The target was a transporter from Pseudomonadota.

Target sequence: MRFRSLVGMGILSSWAVVTVAHAAPRFTLGNVPSYYQGTFGTGSHINIFYDATYFQFRNRDLRLKLMVPYISVSGLPQGARLTGGGIVHRPGTTQTQNSASGLGDIWLSAHYTVYQRTGLLPAVVPYAKVKLGTASATNGLGTGRNDYEIGVGLDETIGTRIFPFAHLGYRFVGNPAGGNLHNIWTYDMGSSFVATPRNILTAMFSGSESEQPGYAGPADIVFAWNYNVTRAGSGIQLYADKGLSNGSANYGVGLGAQIVF

Starting nanobody, numbered sequentially along the chain: QVQLQESGGGLVQPGGSLRLSCAASGRRLSILYMSWFRQAPGKEREFVATAAWNDDDTFYADSVQGRFTVSRDNAKNTVYLQMNSLKPEDTAVYYCAITVLVEYGDLQEYWGQGTQVTVSS

Backbone model:
């Protein structure tokens, strides 16, 4: 018969201190200037410089993001306007308007990650986005209207290095007076790969329906390299975007930096 | 959901040694970094050491360089801190933290509740 000593309180070999992890609040400030070139289905050669400044807050399972873009566009057909992911235009118009620059549409987003109890199922990420119609409609930089999107993502981890993800969203498109824009489905799917803790590679397919009835929506493949300078995730990003649809750019490139504190 | 189990703290004499451990558990986690921080009474929390997913990125605070060694066992999702030549100035609550990959290449940190290390005669 094995006796246990009550005086041996220092011998707790079967019990470790079990602590529930506390997610630290994370604040991120970043800037990702980018350049896109193509027709976007318009028949004109269009150049877009898109300089996004973003602020992100993350706490455990909640992620909030504010993005404020500066846009410069040239070669835009007369009457055409940038939208939340493409260009709406009149059919057959090839005359271009003057180049325009200014504040783009501001974006707000909220994501909440739900981890499954079993750990064998992907995390489910309900989200909402708002596009504020802050871009100049008269200069073709936006529609002047707000858009609202709701959707759901799936996140998974395979082994220790592969992180597949997907999303499906529905965007309620703000229609300007006399407009005929549709609400649209939006999607992406892809994976991140941890080459090293400092080098994260991402490939994704991203797109949507067109807001204009009868036109092809954008569809793009994106490759990104993130280099972590700090363990918290401050660093740089380089990405390339290849359009796969008449509604897309021909290509885009971006180079960014962020600070996490 | 995510749990951190810290152990190995206690009371030790100056010049002694302790080994801290921290095991991370939860669903499948892509843990890039496992780190140690400490907070002495009345002072701000300070960085101690970090072990990357592989051994290529280990970093130490200047105050512990050469005395402390960080290592990790990826099969157990466990980080260790071997503390040698302990000084009274090393007295603090020691916190384990992990950095995990989340969606779109973003990162998230999780923190343990800490374990007390006391160095006194």
């Amino acid at each position: 018969m094995r006796f246990r000593s009550l005086v041996g309180m220092g011998i707790l070999s079967s019990w470790a201190v079990v602590t529930v992890a506390h997610a630290a609040p994370r604040f991120t400030l970043g800037n990702v200037p980018s350049y896109y070139q193509g027709t976007f289905g318009t028949g004109s050669h269009i150049n877009i410089f898109y300089d996004a400044t973003y602020f992100q807050f993350r706490n455990r399972d909640l992620r909030l993001k504010l993005m404020v873009p500066y846009i410069s566009v040239s070669g835009l057909p007369q009457g055409a306007r940038l939208t939340g992911g493409g260009i709406v235009h009149r059919p057959g118009t090839t005359q271009t308007q003057n180049s325009a620059s200014g504040l783009g549409d501001i974006w707000l987003s909220a994501h909440y990650t739900v981890y499954q109890r079993t750990g064998l199922l992907p995390a489910v990420v309900p989200y909402a986005k708002v596009k504020l119609g802050t871009a100049s409609a008269t200069n073709g930089l936006g529609t002047g209207r707000n858009d609202y999107e709701i959707g759901v993502g799936l996140d998974e981890t395979i082994g220790t290095r592969i992180f597949p993800f997907a999303h499906l969203g529905y965007r309620f498109v703000g229609n300007p007076a006399g407009g005929n824009l549709h609400n649209i489905w939006t999607y992406d799917m892809g994976s991140s790969f941890v080459a090293t803790p400092r080098n994260i590679l991402t490939a994704m397919f991203s797109g949507s329906e067109s807001e204009q009835p009868g036109y092809a929506g954008p569809a793009d493949i994106v490759f990104a390299w993130n280099y972590n300078v700090t363990r918290a995730g401050s660093g740089i990003q380089l990405y390339a975007d290849k359009g796969l649809s008449n509604g897309s750019a021909n290509y885009g490139v971006g180079l960014g930096a962020q600070i996490v504190f | 959901q995510v749990q951190l189990q810290e152990s190995g703290g206690g009371l030790v004499q100056p010049g002694g040694s302790l080994r801290l451990s921290c095991a991370a558990s939860g669903r499948r986690l892509s843990i890039l970094y496992m780190s140690w921080f400490r907070q002495a009474p009345g002072k701000e929390r300070e960085f101690v050491a970090t072990a990357a997913w592989n051994d290529d990125d280990t970093f130490y605070a200047d105050s512990v360089q050469g005395r402390f060694t960080v290592s990790r066992d990826n099969a157990k999702n466990t980080v260790y801190l071997q503390m040698n030549s302990l000084k009274p100035e090393d007295t603090a609550v020691y916190y384990c933290a992990i950095t995990v990959l989340v969606e779109y290449g973003d990162l998230q940190e999780y923190w343990g509740q800490g374990t007390q290390v006391t160095v006194s005669s």

All structures and outcomes described here come from computational predictions, and none was measured in an experiment.

The first design changed three binder residues: L32G and Y33F in CDR1, and Y110E in CDR3. L32 had rested against the target's V194 and P197, Y33 against P197 and R231, and Y110 against A21 and A23. The design scored far below the starting nanobody, which remained the running best. No reliable binding pose emerged. Removing nonpolar surface at both 32 and 110 may have been too costly, though the changes could not be judged separately.

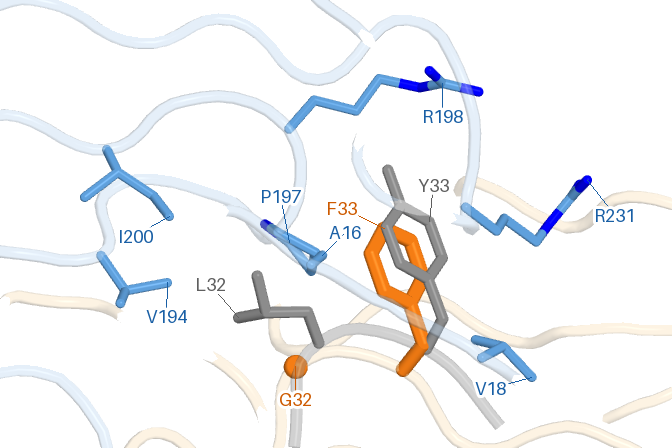
Y33F and L32G near target V194, P197 and R231, with old side chains gray, new ones orange and target residues blue. Only one of the repeated predictions is pictured each time, with dashes for its possible hydrogen bonds; the description keeps to bonds found in a majority of the models.

Next came L107T alone, at a CDR3 leucine that lay against target G233. It was predicted to be harmless but no improvement, and was not kept. The threonine formed hydrogen bonds with target R26 and the backbone of A232, which suggested that this site could accommodate a small polar residue.

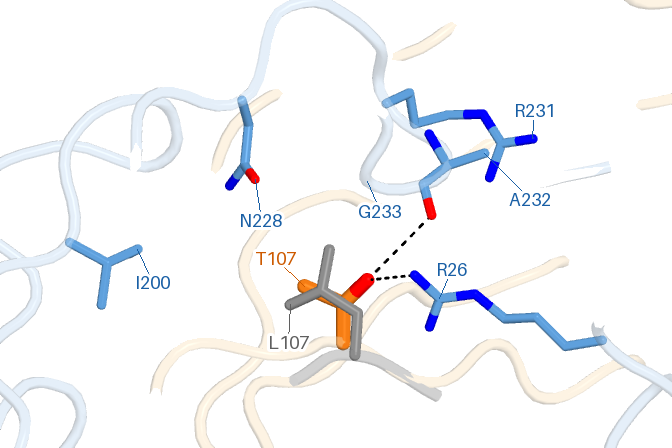
L107T beside target R26, A232 and G233.

Y104K and L107F were then tried together in CDR3. Y104 had contacted the target's F165 and M204 and hydrogen-bonded to D188, while L107 had touched G233. The result was a predicted loss. The lysine kept F165 and formed a salt bridge with D188, and the phenylalanine spread across target R26, I200, N228 and R231 to G233. These contacts looked favorable and did not explain the outcome.

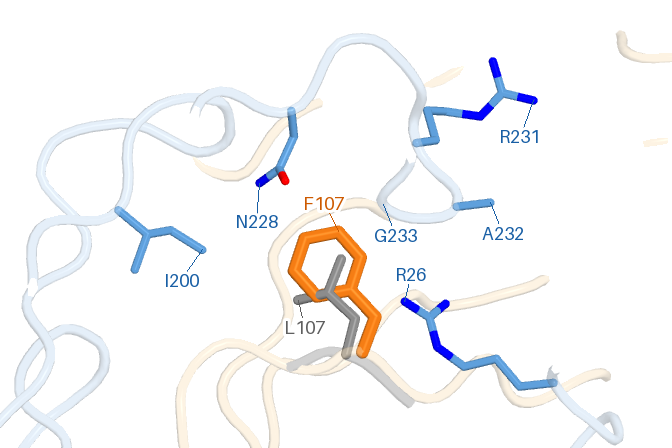
L107F among target R26, I200, N228 and R231.

Another design combined D57E in CDR2 with T99V and Y110D in CDR3. D57 had no lasting target contact, T99 grazed R231, and Y110 covered A21 and A23. It scored below the running best. E57 and V99 hardly engaged the target, and D110 only brushed its V20 and H22. The likeliest cost was losing the aromatic ring over two alanines, whose methyl groups offer nothing to a carboxylate.

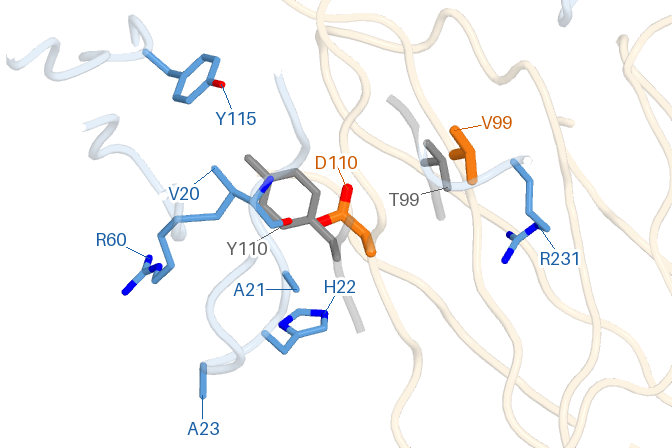
Y110D and T99V with target A21, A23 and R231.

D106L and Q108R altered two CDR3 residues facing target R58. D106 had made a salt bridge with it and a hydrogen bond to Q56, and Q108 had leaned against it. The predicted loss was large, and the model could not place the nanobody with confidence. Electrostatics offered a plausible reason, since the pair removed an acid and added a positive charge beside an arginine.

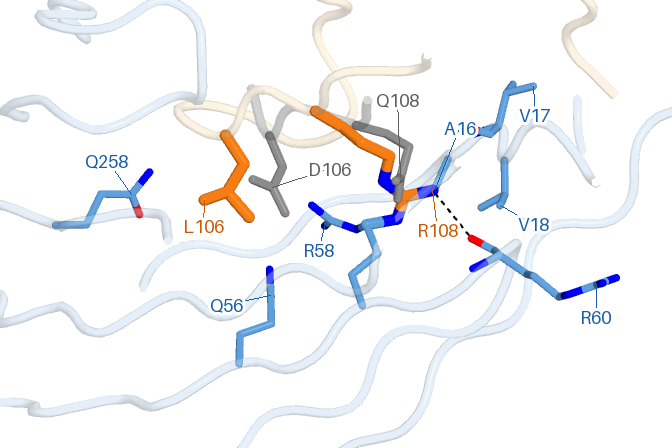
Q108R and D106L near target Q56, R58 and R60.

The following design carried Y33D in CDR1, plus W53D and F59Y in CDR2. Y33 had lain against target P197 and R231, W53 against R161 and P197, and F59 had just reached R198. This combination was predicted to be very harmful, leaving no dependable pose. Aspartates might seem to suit so many arginines, but they probably could not replace the broad rings that covered the proline.

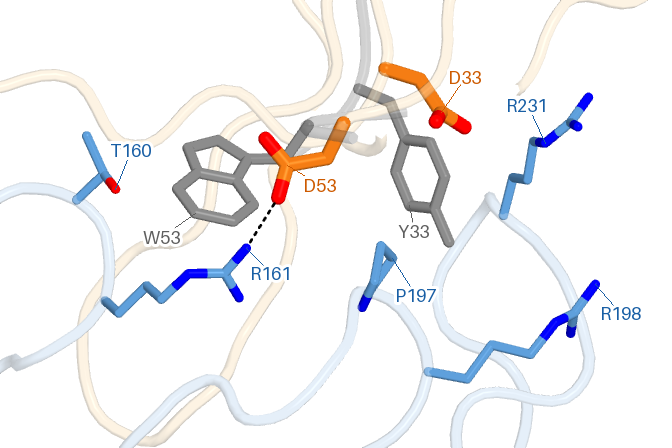
W53D and Y33D around target R161, P197 and R231.

Y33N and Y104T replaced two binder tyrosines, one on target P197 and R231, the other on F165, D188 and M204. The design fell far below the running best and had no convincing pose. It again lacked a ring at 33, a possible cause, although the contribution of T104 remained unknown.

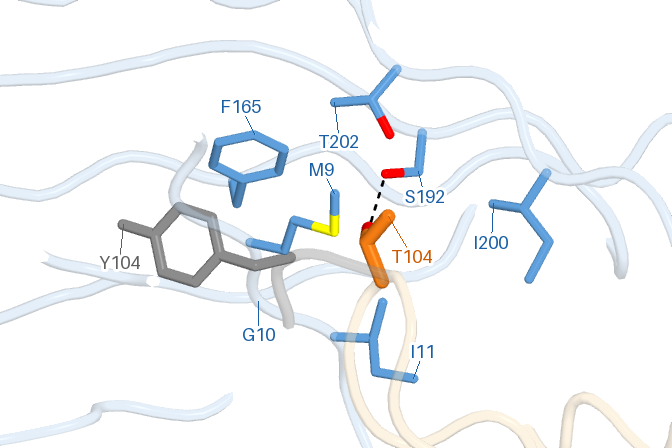
Y104T near target F165, S192 and T202.

Three CDR3 changes followed: E103R, L107E and E109S. E103 had formed a salt bridge with target R63 while sitting near the acidic D155. L107 had touched G233, and E109 had skimmed H22 to A24, R26 and R231. A large predicted loss resulted, with the binding geometry left uncertain. Reversing the charge at 103 could have turned attraction to R63 into repulsion, but neither of the other changes could be cleared.

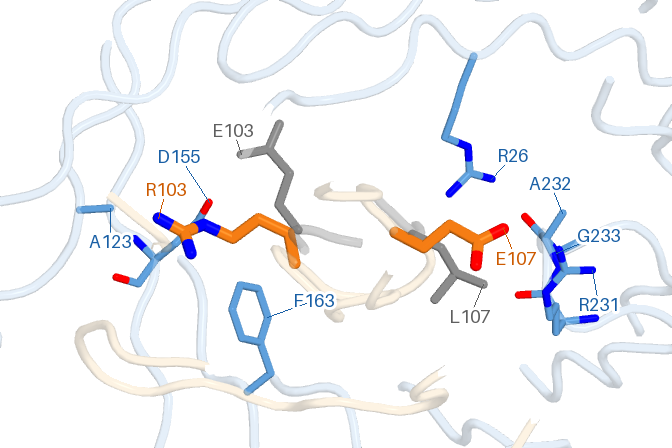
E103R and L107E laid onto the earlier design's pose, near target R26, D155 and R231.

R28T, Y33F and L107N were tested as a set. In CDR1, R28 had hydrogen-bonded to the target backbone at G119 and L120 and paired with E156, while Y33 had rested on P197 and R231. L107 had met G233. The design scored above the starting nanobody and became the running best, carrying all three changes forward.

The pose shifted. T28 settled against target T157, F33 added R198 to its contacts, and N107 lay loosely near N228 and R231 to G233. Binder E103 was no longer close to target D155, and binder T99 gained a hydrogen bond to the backbone of R231. The new seating may have mattered more than any one side chain, though the tyrosine hydroxyl at 33 was evidently dispensable here.

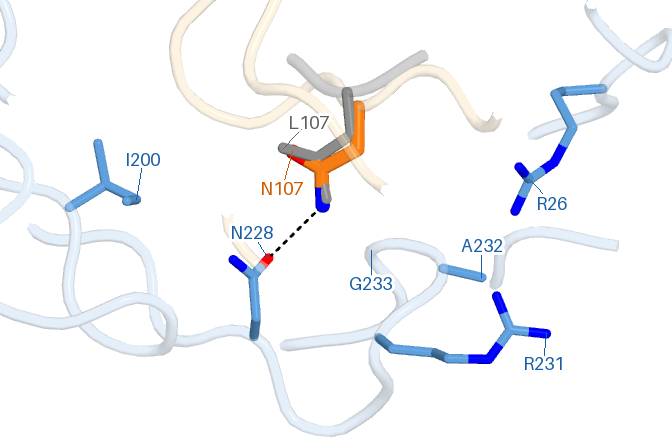
L107N beside target N228, R231, A232 and G233.

Y104W enlarged a CDR3 ring that now contacted target F165, T202 and M204. It scored about level with the running best and was left behind. The tryptophan retained T202 and M204 and exchanged F165 for A224, apparently trading one patch of surface for a similar one.

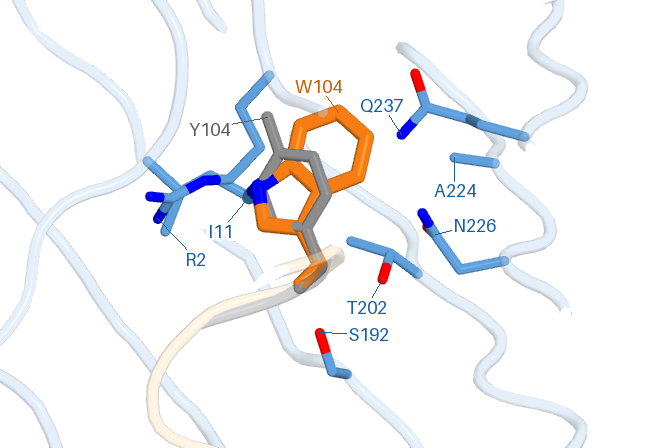
Y104W near target S192, T202 and A224.

E109R reversed the charge of a CDR3 glutamate that by now had salt bridges with target R26 and R231. The change was predicted to be harmless, without any gain, and was not adopted. The arginine hydrogen-bonded to the backbone of R231 and touched A232, while binder E103 picked up a salt bridge with target R58. Those contacts may have offset the lost charge pairs.

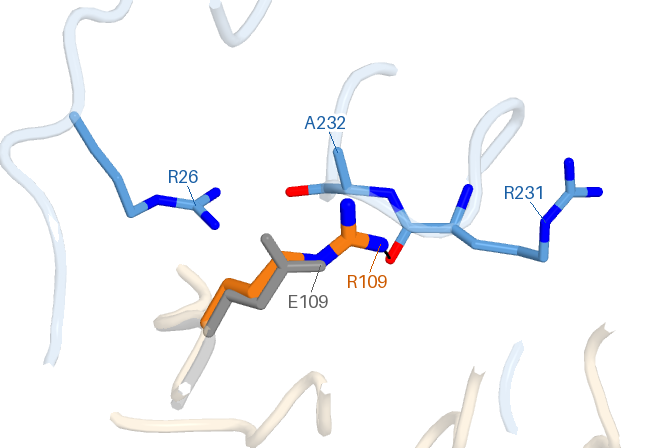
E109R with target R26, R231 and A232.

S30I replaced a CDR1 serine that had only glancing contact with target T157 and T160. This was a predicted gain, and I30 joined the running best. The isoleucine fitted against the target's T157, T160, R161, I162 and F163. Its branched hydrocarbon side chain probably buried surface that serine was too small to cover, and as the sole change it could be credited with the improvement.

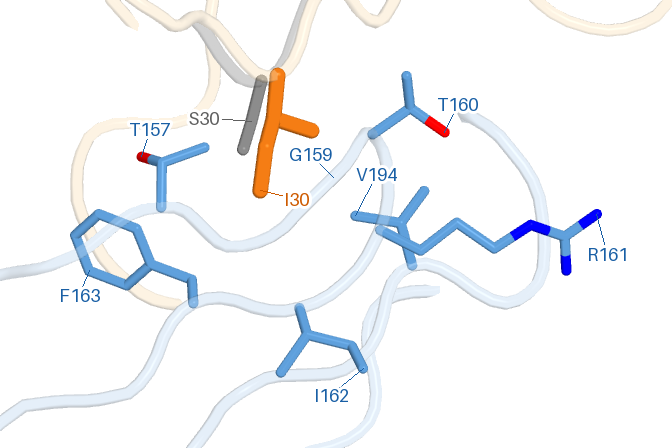
S30I against target T157, T160, R161, I162 and F163.

Two CDR3 changes, T99G and N107Y, came next. T99 had lightly touched target R231, and N107 had by then formed a hydrogen bond with N228. The pair scored far below the running best. G99 had no stable contact, and Y107 lay along target R231 to G233 without the bond to N228. The pose moved, breaking backbone hydrogen bonds from binder V2 and L4 to target A21 and T19. Either the bulky ring or a glycine loosening the base of CDR3 could have unseated the nanobody.

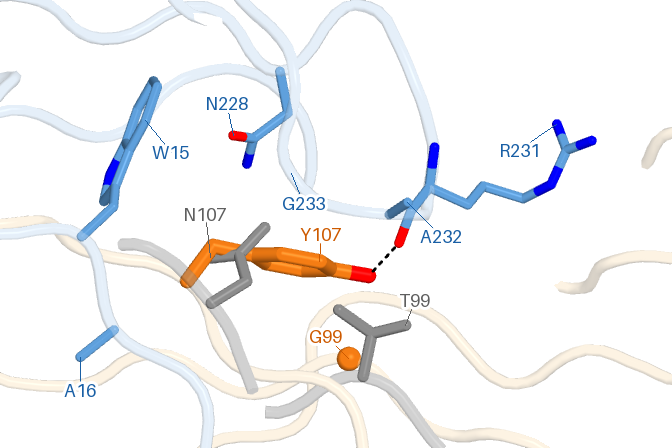
N107Y and T99G near target N228, R231, A232 and G233.

N54L in CDR2 was paired with Y104G in CDR3. N54 had made only faint contact with target T196 and P197, whereas Y104 had lain on F165, T202 and M204. Together they were predicted to be helpful, and both entered the running best.

L54 nestled against target R161, V194 and P197, while neighboring binder W53 lost its contacts with R161 and P197. G104 scarcely touched the target, but binder E103 gained a backbone hydrogen bond to target R58 and contact with H111. Leucine probably suited the nonpolar patch, and glycine may have let CDR3 settle differently, but their shares of the gain were not separated.

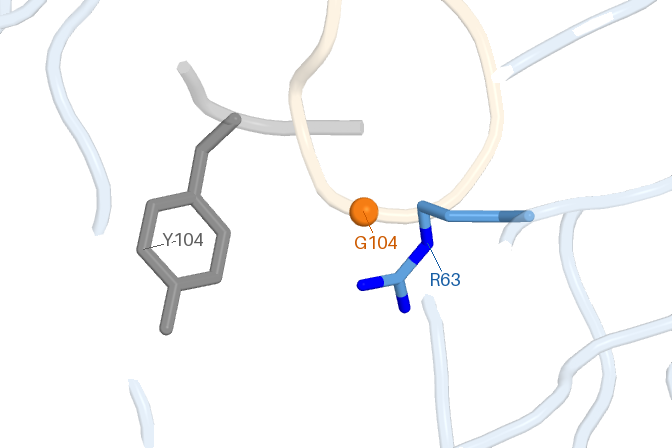
Y104G near target R63, with the old binder laid onto the new pose.

F33D and F59Y were applied to that design. Binder F33 had covered target P197, R198 and R231, and F59 had grazed R198. The outcome was a large predicted loss, with no trustworthy pose. Since F59Y added only a hydroxyl at the edge of the interface, the missing ring at 33 was the likelier cause, consistent with the earlier designs bearing aspartate or asparagine there.

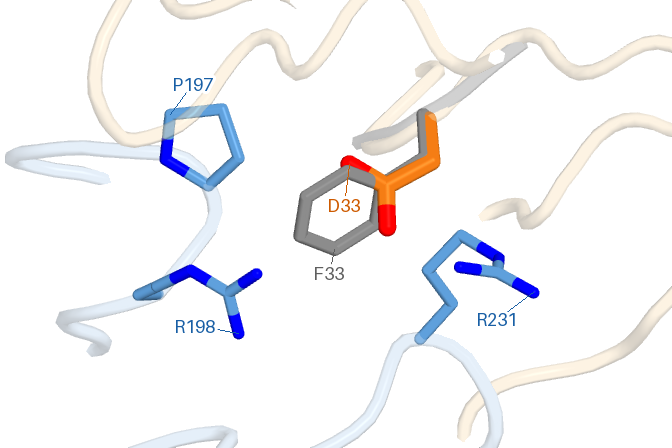
F33D laid onto the earlier design's pose, beside target P197, R198 and R231.

L32I swapped a CDR1 leucine, in contact with target V194 and P197, for its isomer. The design scored below the running best. Isoleucine kept P197 but no longer reached V194. Branching closer to the backbone probably made it a poorer fit despite its equally nonpolar character.

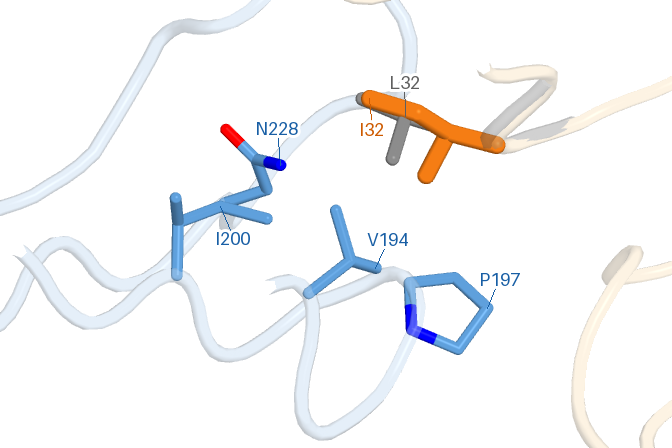
L32I near target V194 and P197.

T28E in CDR1 was combined with T99W and N107V in CDR3. T28 had brushed target G119 and T157, and T99 had rested on R231. N107 had hydrogen-bonded to N228 and the backbone of R231 while contacting A232 and G233. The set was predicted to be harmful and was dropped. E28 sat near the like-charged target E156, W99 reached no partner beyond R231, and V107 kept the packing but lost the hydrogen bonds. Both repulsion and the missing bonds may have contributed.

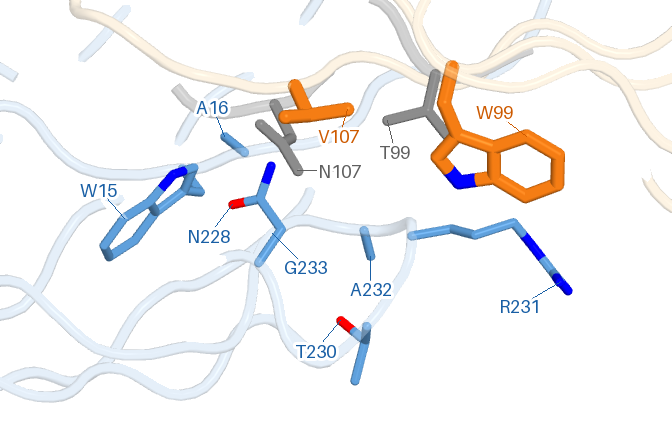
N107V and T99W with target N228, R231, A232 and G233.

The best design overall carried R28T, S30I, Y33F, N54L, Y104G and L107N. It scored far above the starting nanobody, and its interface was predicted with confidence.

Final sequence: QVQLQESGGGLVQPGGSLRLSCAASGRTLIILFMSWFRQAPGKEREFVATAAWLDDDTFYADSVQGRFTVSRDNAKNTVYLQMNSLKPEDTAVYYCAITVLVEGGDNQEYWGQGTQVTVSS

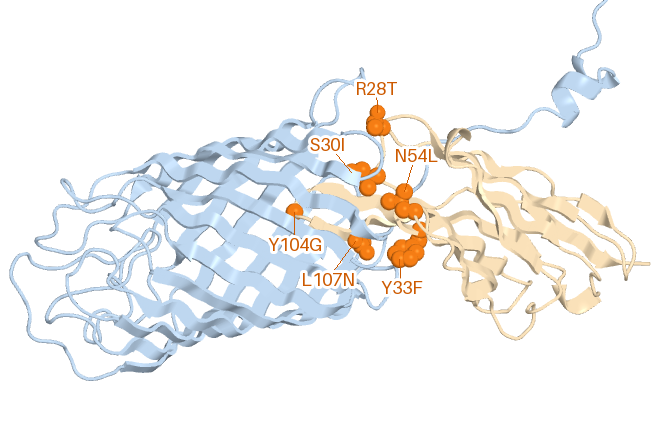
The whole final complex, with the target pale blue, the binder pale orange and side chains that differ from the start as orange spheres.

For this target, the predictions favored nonpolar coverage of the surface running from T157 and F163 to V194 and P197. On the binder, that meant isoleucine at 30 and leucine at 32, the two preferences supported by single changes, along with an aromatic ring at 33 and leucine at 54.

In CDR3, the favored design placed acidic E103 and D106 against the target's R58 and R63, and a small polar residue, N107, where it could hydrogen-bond to N228 and the R231 backbone. Binder Y110 covered target A21 and A23, while framework V2 and W111 paired through their backbones with target A21 and H22. Binder position 104 needed no large side chain when L54 was present, and 109 tolerated either charge.

The predictions argued against isoleucine at binder position 32. Less certainly, because these changes came in groups, they disfavored small polar residues at 33, acids at 28 or 110, bulky rings at 107, and removing the acids or adding positive charge opposite the target's R58 and R63.